# Changing a nanobody against a CdiI immunity protein, step by step

The target was a CdiI immunity protein domain-containing protein from Actinomycetes.

Target sequence, possibly a single domain: MDMEKIQYLAQAYFHQDYDLEAEEPIQILTEFRDGEPPEVVEELRGAMERVLSSGVCEEELAALWLDRAGACYDPRQDGIEMSVWFRQMIDALV

Starting nanobody, numbered sequentially rather than by an antibody scheme: EVQLVESGGRLVRTGGSLRLSCAASGRTFSDLNMGWFRQAPGKEREVVAAINPSGTFTWHADFVKGRFTISRDNAKNTVYLQMNSLKPEDTAVYYCAAREFPRGSGAVRYWGQGTQVTVSS

Folding the sequences together gives this model.
């Protein structure tokens, strides 16, 4: 339910070749915003807001993004906390 | 520029199967992210399935999971949507879409003309 569009982003955009998509991972979010129907963008943004507001810890956010959603990009390799990454993604979709 | 041509849409009975094809031209197909979208009358366009350039990862919307399967054949520059266990709610125009790797001012998504799928009860 809330995971569906997060999985879409992770699997369709942050796939194993994601680093060929953009020079910086956050640019992938702007490509999503600009290229997807507005309804899909808003559904994704709302889902991520609900995840972040649920108060889950960093470990749970990492499992959600990497394991449940299946993203191949781990923001922690860039020194970015998972909660910060989720906030960055949400903000890029506005 | 990428040109996308869908085919295979037709009238089928509930429970039936149908395979949609989308032929791509104008760019190296193996560099494209491909997807299927649909739009029913009076409803918003929605994403159905997506597949990465190499075909190693796919995504399917919950409302089609277990029934529809996206695939691609890079040698034939074609993406497919295998549709099983069709329901009247699947009635829509189905669109093939391509997204090139992002560069510069943003990604460009290319759309086909659409193919009508009608599922009778």
């Amino acid at each position: 339910m809330d995971m569906e569009k997060i999985q879409y982003l992770a699997q369709a955009y942050f796939h194993q070749d994601y680093d060929l998509e953009a020079e910086e991972p956050i640019q992938i979010l702007t490509e999503f915003r600009d290229g997807e129907p507005p309804e899909v963008v808003e559904e994704l943004r709302g889902a991520m807001e609900r995840v972040l507001s649920s108060g889950v810890c960093e470990e749970e956010l990492a499992a959600l993004w990497l394991d449940r959603a299946g993203a191949c990009y781990d923001p922690r390799q860039d020194g970015i906390e998972m909660s910060v990454w989720f906030r960055q993604m949400i903000d890029a979709l506005v | 520029e990428v040109q996308l041509v869908e085919s295979g849409g037709r009238l089928v009975r509930t429970g039936g199967s149908l395979r949609l094809s989308c032929a791509a031209s104008g760019r190296t197909f193996s560099d494209l992210n491909m997807g299927w979208f649909r739009q029913a009358p009076g409803k918003e366009r929605e994403v159905v399935a997506a597949i990465n350039p190499s075909g190693t990862f796919t995504w399917h919307a919950d409302f089609v999971k277990g029934r529809f399967t996206i695939s691609r054949d890079n040698a034939k520059n074609t993406v497919y949507l295998q549709m099983n266990s069709l329901k009247p709610e699947d009635t829509a125009v189905y669109y093939c879409a391509a997204r090139e790797f992002p560069r510069g001012s943003g990604a460009v998504r290319y759309w086909g003309q659409g193919t009508q799928v009608t599922v009778s009860s």

All structures and effects on binding here were computed, reflecting a prediction model's judgment of the interface rather than any measurement.

## Step 1: P102G and R109M

Both changes fell in the binder's CDR3 loop. Pro102 had no lasting target contact, while Arg109 hydrogen-bonded to the target's Tyr13 and Gly35 backbone and formed a salt bridge with Glu36.

Predicted binding improved, and both changes were carried forward. Gly102 made a backbone hydrogen bond to target Glu21, and Met109 lay against Gly35 and Glu36. Binder Arg45 also gained a salt bridge and a backbone hydrogen bond to target Glu39. Removing proline may have freed the loop to fit better, but neither change could be credited alone.

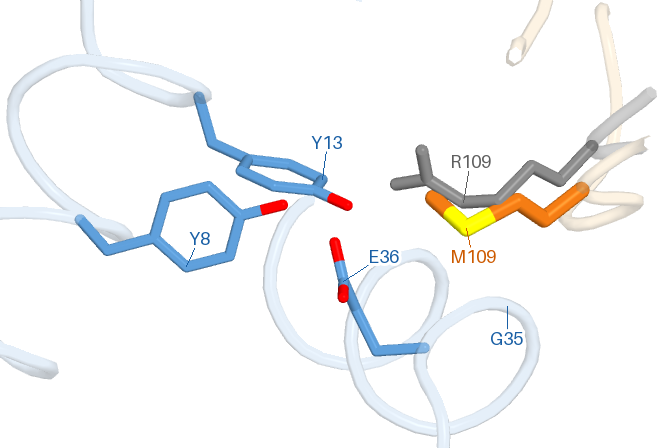
R109M, with the old side chain in gray, the new one in orange, and target Tyr8, Tyr13, Gly35 and Glu36 in blue. Here and below, any dashes link polar atoms that lie close in one sampled model; some don't hold up in repeat predictions, and the text doesn't count them.

## Step 2: N33G

Asn33, in the binder's CDR1, hydrogen-bonded to target Glu21. With glycine there, predicted binding was essentially unchanged, and the change was not kept.

Gly33 made no lasting contact, and binder Arg45 and Arg99 lost salt bridges. New packing of binder Ala50 against target Tyr8, and Asn52 against His15, may have offset the losses.

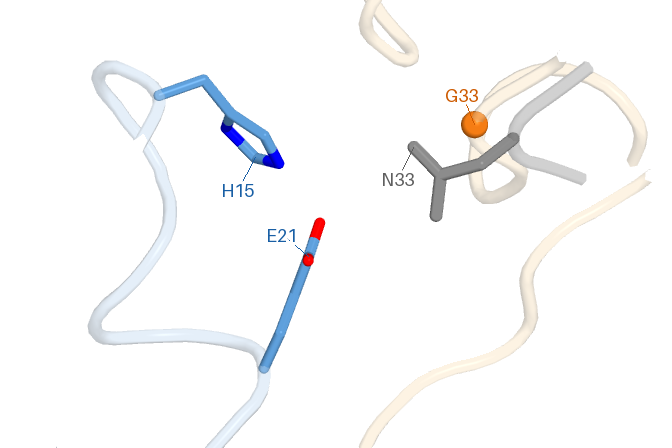
N33G beside target His15 and Glu21.

## Step 3: N33R

The same asparagine, the partner of target Glu21, next became arginine. Computed binding went down relative to the best design so far.

Arg33 touched target Tyr13 and formed salt bridges with Glu21 and Glu31. However, binder Arg99 lost its own bridge to Glu21 and its hydrogen bond to the Ala12 backbone. The new arginine probably competed with one that was already well placed.

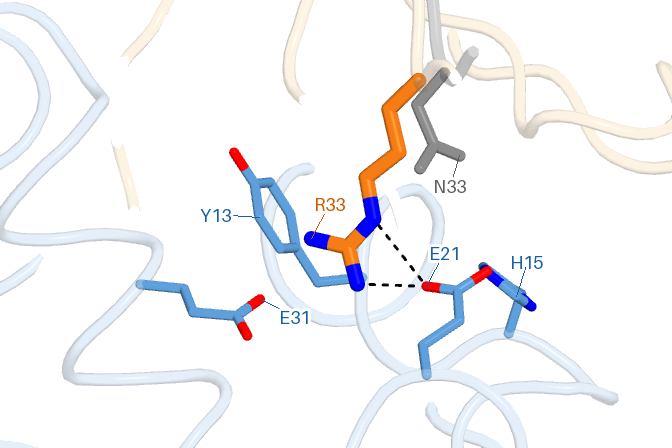
N33R with target Tyr13, His15, Glu21 and Glu31.

## Step 4: F101R

Arginine replaced Phe101, a CDR3 residue resting against the target's His15, Asp17, Leu20 and Glu21. The variant was far less likely to bind, by the model.

No reliable bound arrangement emerged, leaving no new contacts to inspect. Despite the nearby acids, this partly nonpolar spot may have been unable to accommodate a long, charged side chain.

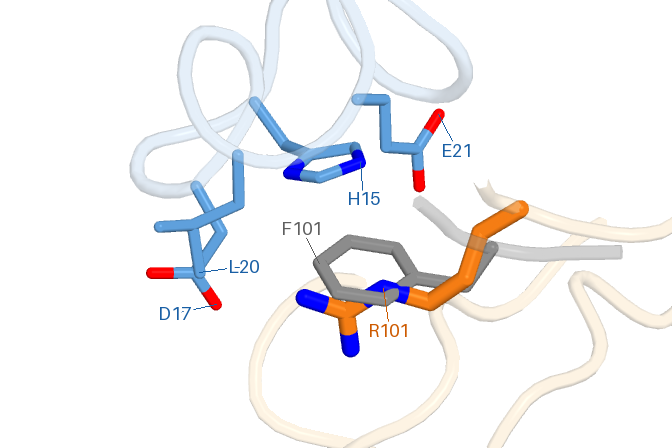
F101R with target His15, Asp17, Leu20 and Glu21.

## Step 5: W59Y and F101P

Trp59 in CDR2, which lay against target Tyr8 and Gln11, became tyrosine, while Phe101, beside target Leu20 and Glu21, became proline. Predicted binding was sharply reduced.

The model could not place the nanobody with confidence. A smaller ring may have covered the target helix less well, or proline may have distorted CDR3; the pairing left the cause open.

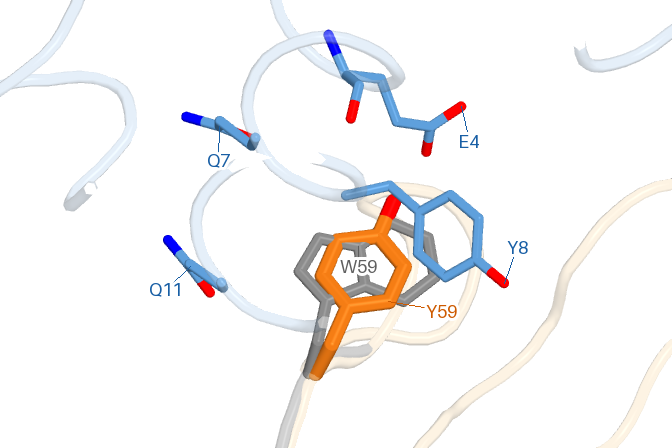
W59Y laid onto the earlier design's pose, with target Glu4, Gln7, Tyr8 and Gln11.

## Step 6: M109H

Binder Met109, in contact with target Gly35 and Glu36, was changed to histidine. Computed binding fell steeply, and the position of the nanobody became uncertain.

Both arginine and methionine had fitted here, which suggested that the site suited a long, flexible side chain better than a short, rigid ring.

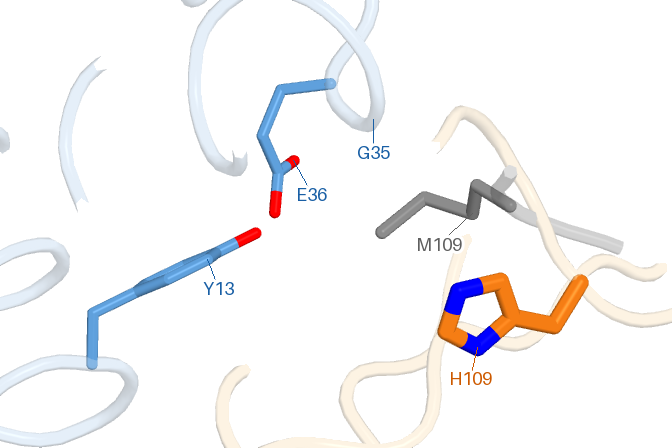
M109H near target Tyr13, Gly35 and Glu36.

## Step 7: N33A and M109V

Alanine replaced binder Asn33, which bonded to target Glu21, and valine replaced Met109, which touched Gly35 and Glu36. This variant was expected to be a much weaker binder, and it gave no trustworthy complex.

Since removing the Asn33 side chain had been tolerated, suspicion fell on valine, which is branched and lacks methionine's reach. It was not tested alone, however.

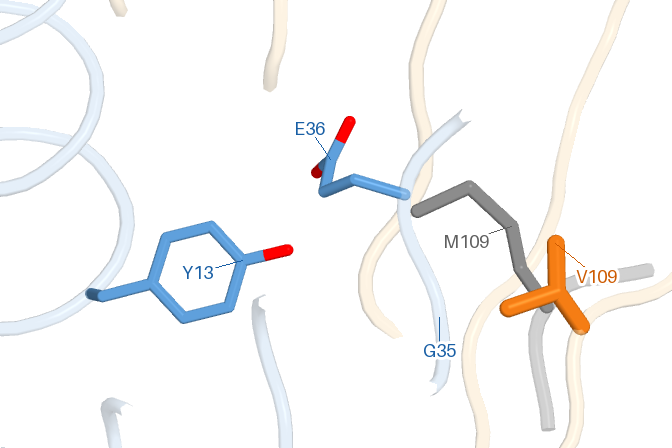
M109V near target Tyr13, Gly35 and Glu36.

## Step 8: R103L

Arg103 in CDR3 hydrogen-bonded to the backbone of target Asp19, paired backbone to backbone with Leu20, and touched Ala22 and Glu23. Changing it to leucine made the nanobody far less likely to bind, by the model.

No convincing placement was found. Leucine's side chain cannot donate hydrogen bonds or complement an acidic loop, so the change plausibly removed an anchor.

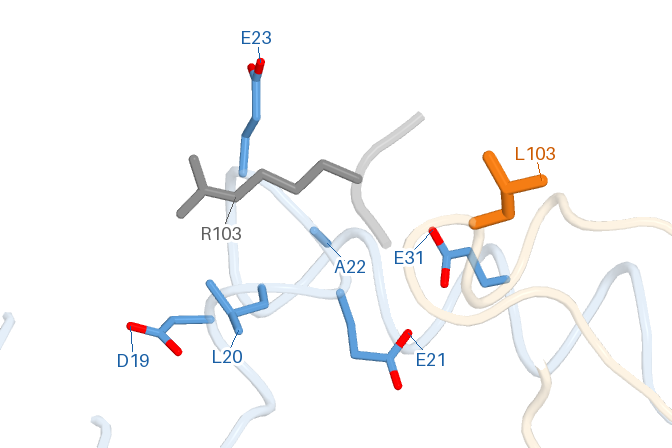
R103L laid onto the earlier design's pose, with target Asp19 through Glu23 and Glu31.

## Step 9: A107G

Ala107 in CDR3, which sat against target Glu31 and Asp34, was trimmed to glycine. Computed binding went up, and A107G joined P102G and R109M in the best design so far.

Gly107 formed a hydrogen bond between its backbone and that of target Gly35. Losing the methyl group probably let the loop bend or approach closely enough to meet the end of the target helix.

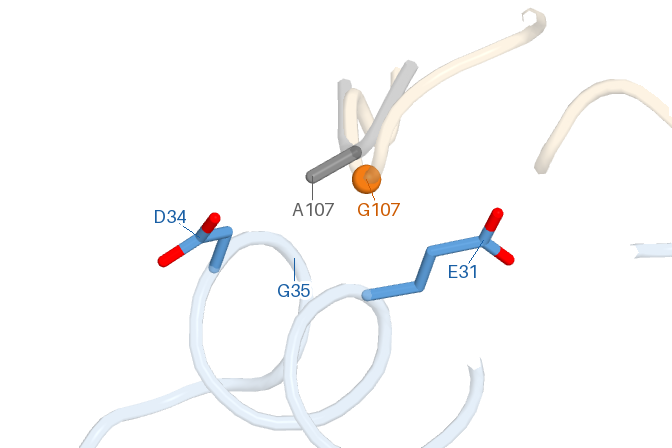
A107G with target Glu31, Asp34 and Gly35.

## Step 10: W59M and F101W

Binder Trp59, now spanning target Glu4, Gln7, Tyr8 and Gln11, became methionine. Phe101, against target His15, Asp17, Leu20 and Glu21, became tryptophan. Predicted binding was greatly reduced, with no dependable complex to examine.

Methionine may have offered too little flat surface, or tryptophan may have crowded position 101. The two effects could not be separated.

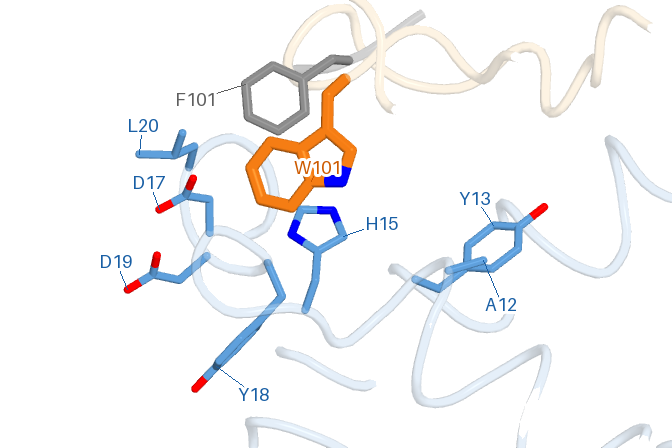
F101W among target residues including Tyr13, His15, Asp17 and Leu20.

## Step 11: W59E

This time binder Trp59 changed alone, putting glutamate where the ring had covered target Glu4, Gln7, Tyr8 and Gln11. The result was expected to be a far weaker binder.

The model settled on no reliable arrangement. The likely costs were the loss of broad aromatic packing and the arrival of a negative charge near target Glu4.

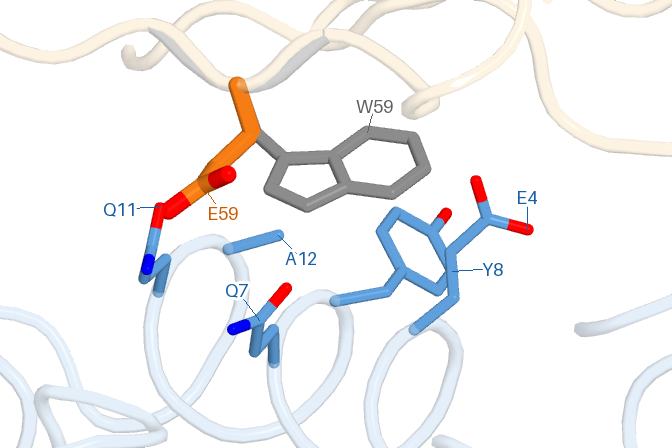
W59E laid onto the earlier design's pose, with target Glu4, Gln7, Tyr8, Gln11 and Ala12.

## Step 12: F57S

Phe57 in CDR2 leaned against target His15 and Gln16 and was changed to serine. Predicted binding improved greatly, making this the best design so far.

Ser57 hydrogen-bonded to the backbone of target Gln11, and binder Ala50 gained contact with Tyr8, although Gly102 lost its bond to Glu21. A small hydroxyl-bearing side chain apparently let CDR2 settle where the ring had held it away.

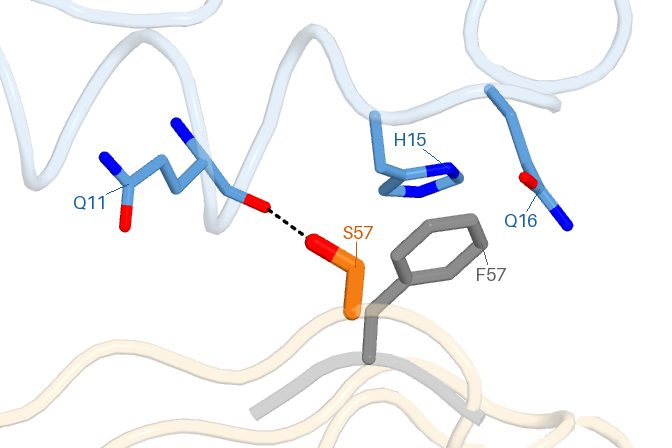
F57S with target Gln11, His15 and Gln16.

## Step 13: M34F and F101G

Met34 in CDR1, which had no lasting target contact, became phenylalanine. Phe101, still against target His15, Asp17, Leu20 and Glu21, became glycine. Computed binding stayed about level, and neither change was kept.

Phe34 did not engage the target, Gly101 only grazed Leu20 and Glu21, and binder Arg103 picked up contact with Glu21. The ring at 101 thus seemed dispensable in this setting, hinting that earlier replacements had introduced something unsuitable.

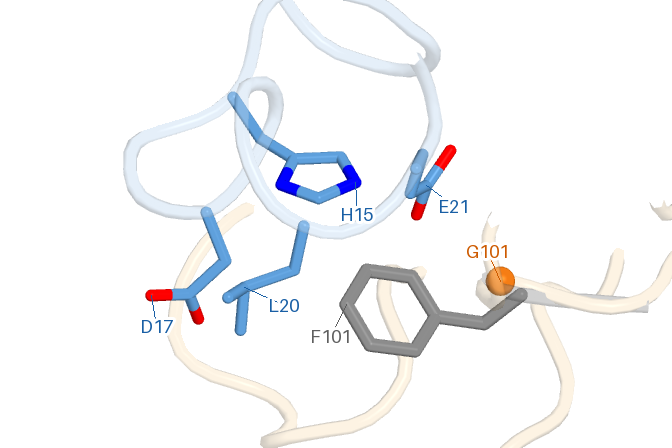
F101G with target His15, Asp17, Leu20 and Glu21.

## Step 14: M34F and E100D

The change at the non-contacting Met34 was repeated, now with aspartate replacing CDR3's Glu100, which only brushed target Glu21. Predicted binding was reduced.

Neither new residue held a target contact, yet binder Asn33 and Arg99 lost hydrogen bonds to target Glu21 and Ala12, respectively, and Phe101 lost touch with Asp17. The pair may have altered loop shape, though the contacts did not show how.

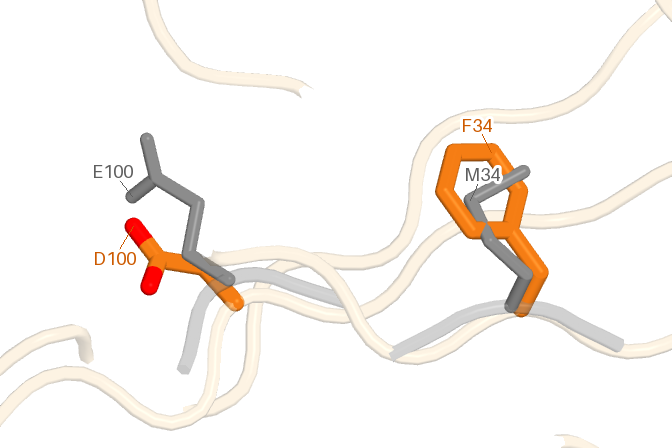
E100D and M34F, with no target residue close enough to be drawn.

## Step 15: T58I and G106S

Thr58 in CDR2, lightly touching target Gln11, became isoleucine, and Gly106 in CDR3, skimming target Glu31, became serine. Predicted binding was about the same, so the best design so far stood.

Ile58 remained marginal and Ser106 made no lasting contact, while binder Gly102 regained its bond to target Glu21. Both positions seemed peripheral to the interface.

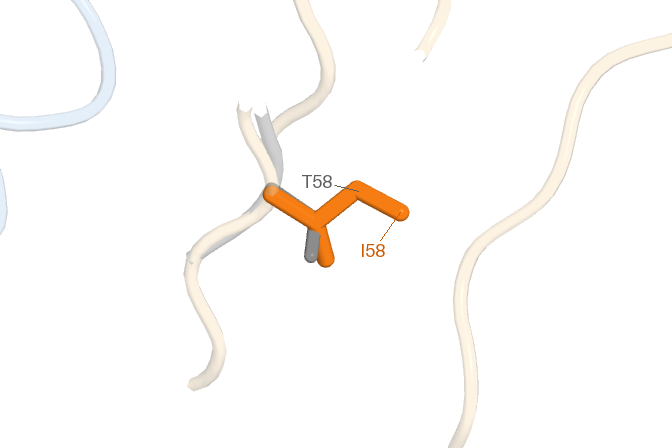
T58I, with no target residue near enough to be shown.

## Step 16: S57Y

Binder Ser57, hydrogen-bonded to the backbone of target Gln11, was changed to tyrosine. Computed binding went down, and serine stayed.

Tyr57 lay against target His15 and Gln16 and hydrogen-bonded to Gln16, but the Gln11 bond disappeared. Binder Ala50, Asn52 and Thr56 also lost interactions with target Tyr8, His15 and Gln16, respectively. Like phenylalanine, tyrosine probably made its own contacts at its neighbors' expense.

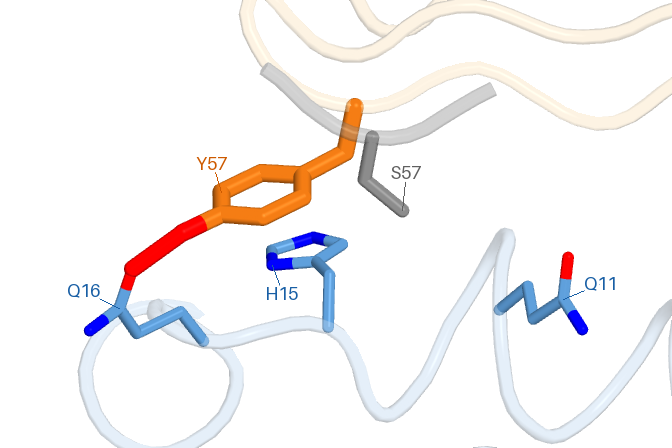
S57Y with target Gln11, His15 and Gln16.

## The final design: F57S, P102G, A107G and R109M

The overall best came from step 12. It was expected to be a much stronger binder than the starting nanobody, and its interface was predicted with confidence.

Final sequence: EVQLVESGGRLVRTGGSLRLSCAASGRTFSDLNMGWFRQAPGKEREVVAAINPSGTSTWHADFVKGRFTISRDNAKNTVYLQMNSLKPEDTAVYYCAAREFGRGSGGVMYWGQGTQVTVSS

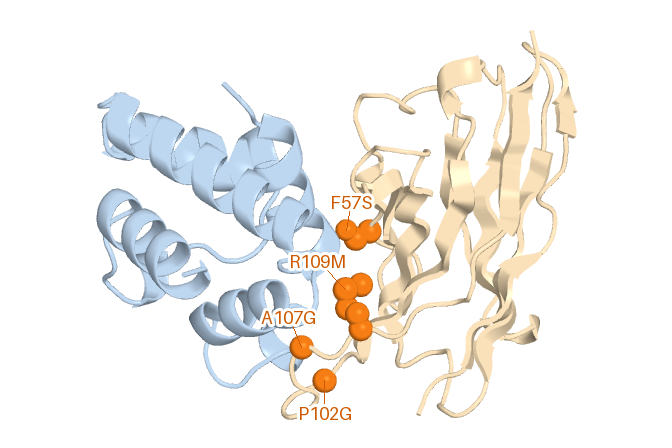
The whole final complex, with the target in pale blue, the binder in pale orange, and side chains that differ from the start as orange spheres.

## What this target wants from a binder

In CDR2, the predictions favored a broad tryptophan at 59, covering the target helix from Glu4 to Gln11, and a small serine at 57, bonding to the Gln11 backbone.

In CDR3, they favored Arg103 against the target's Asp19 to Glu23 stretch, and an undisturbed Arg99 reaching Ala12, Tyr13, Glu21 and Glu31. Glycine at 107 and a long, flexible side chain at 109 suited the region around target Gly35, with Met109 favored as a pair with Gly102.

The predictions disfavored aromatic bulk at binder position 57, glutamate at 59, leucine at 103, and histidine or probably valine at 109. Positions 33 and 101 each tolerated glycine, the latter alongside M34F, yet arginine at either reduced predicted binding. Even on this acidic target, the model favored a close fit with backbone hydrogen bonds over added positive charge.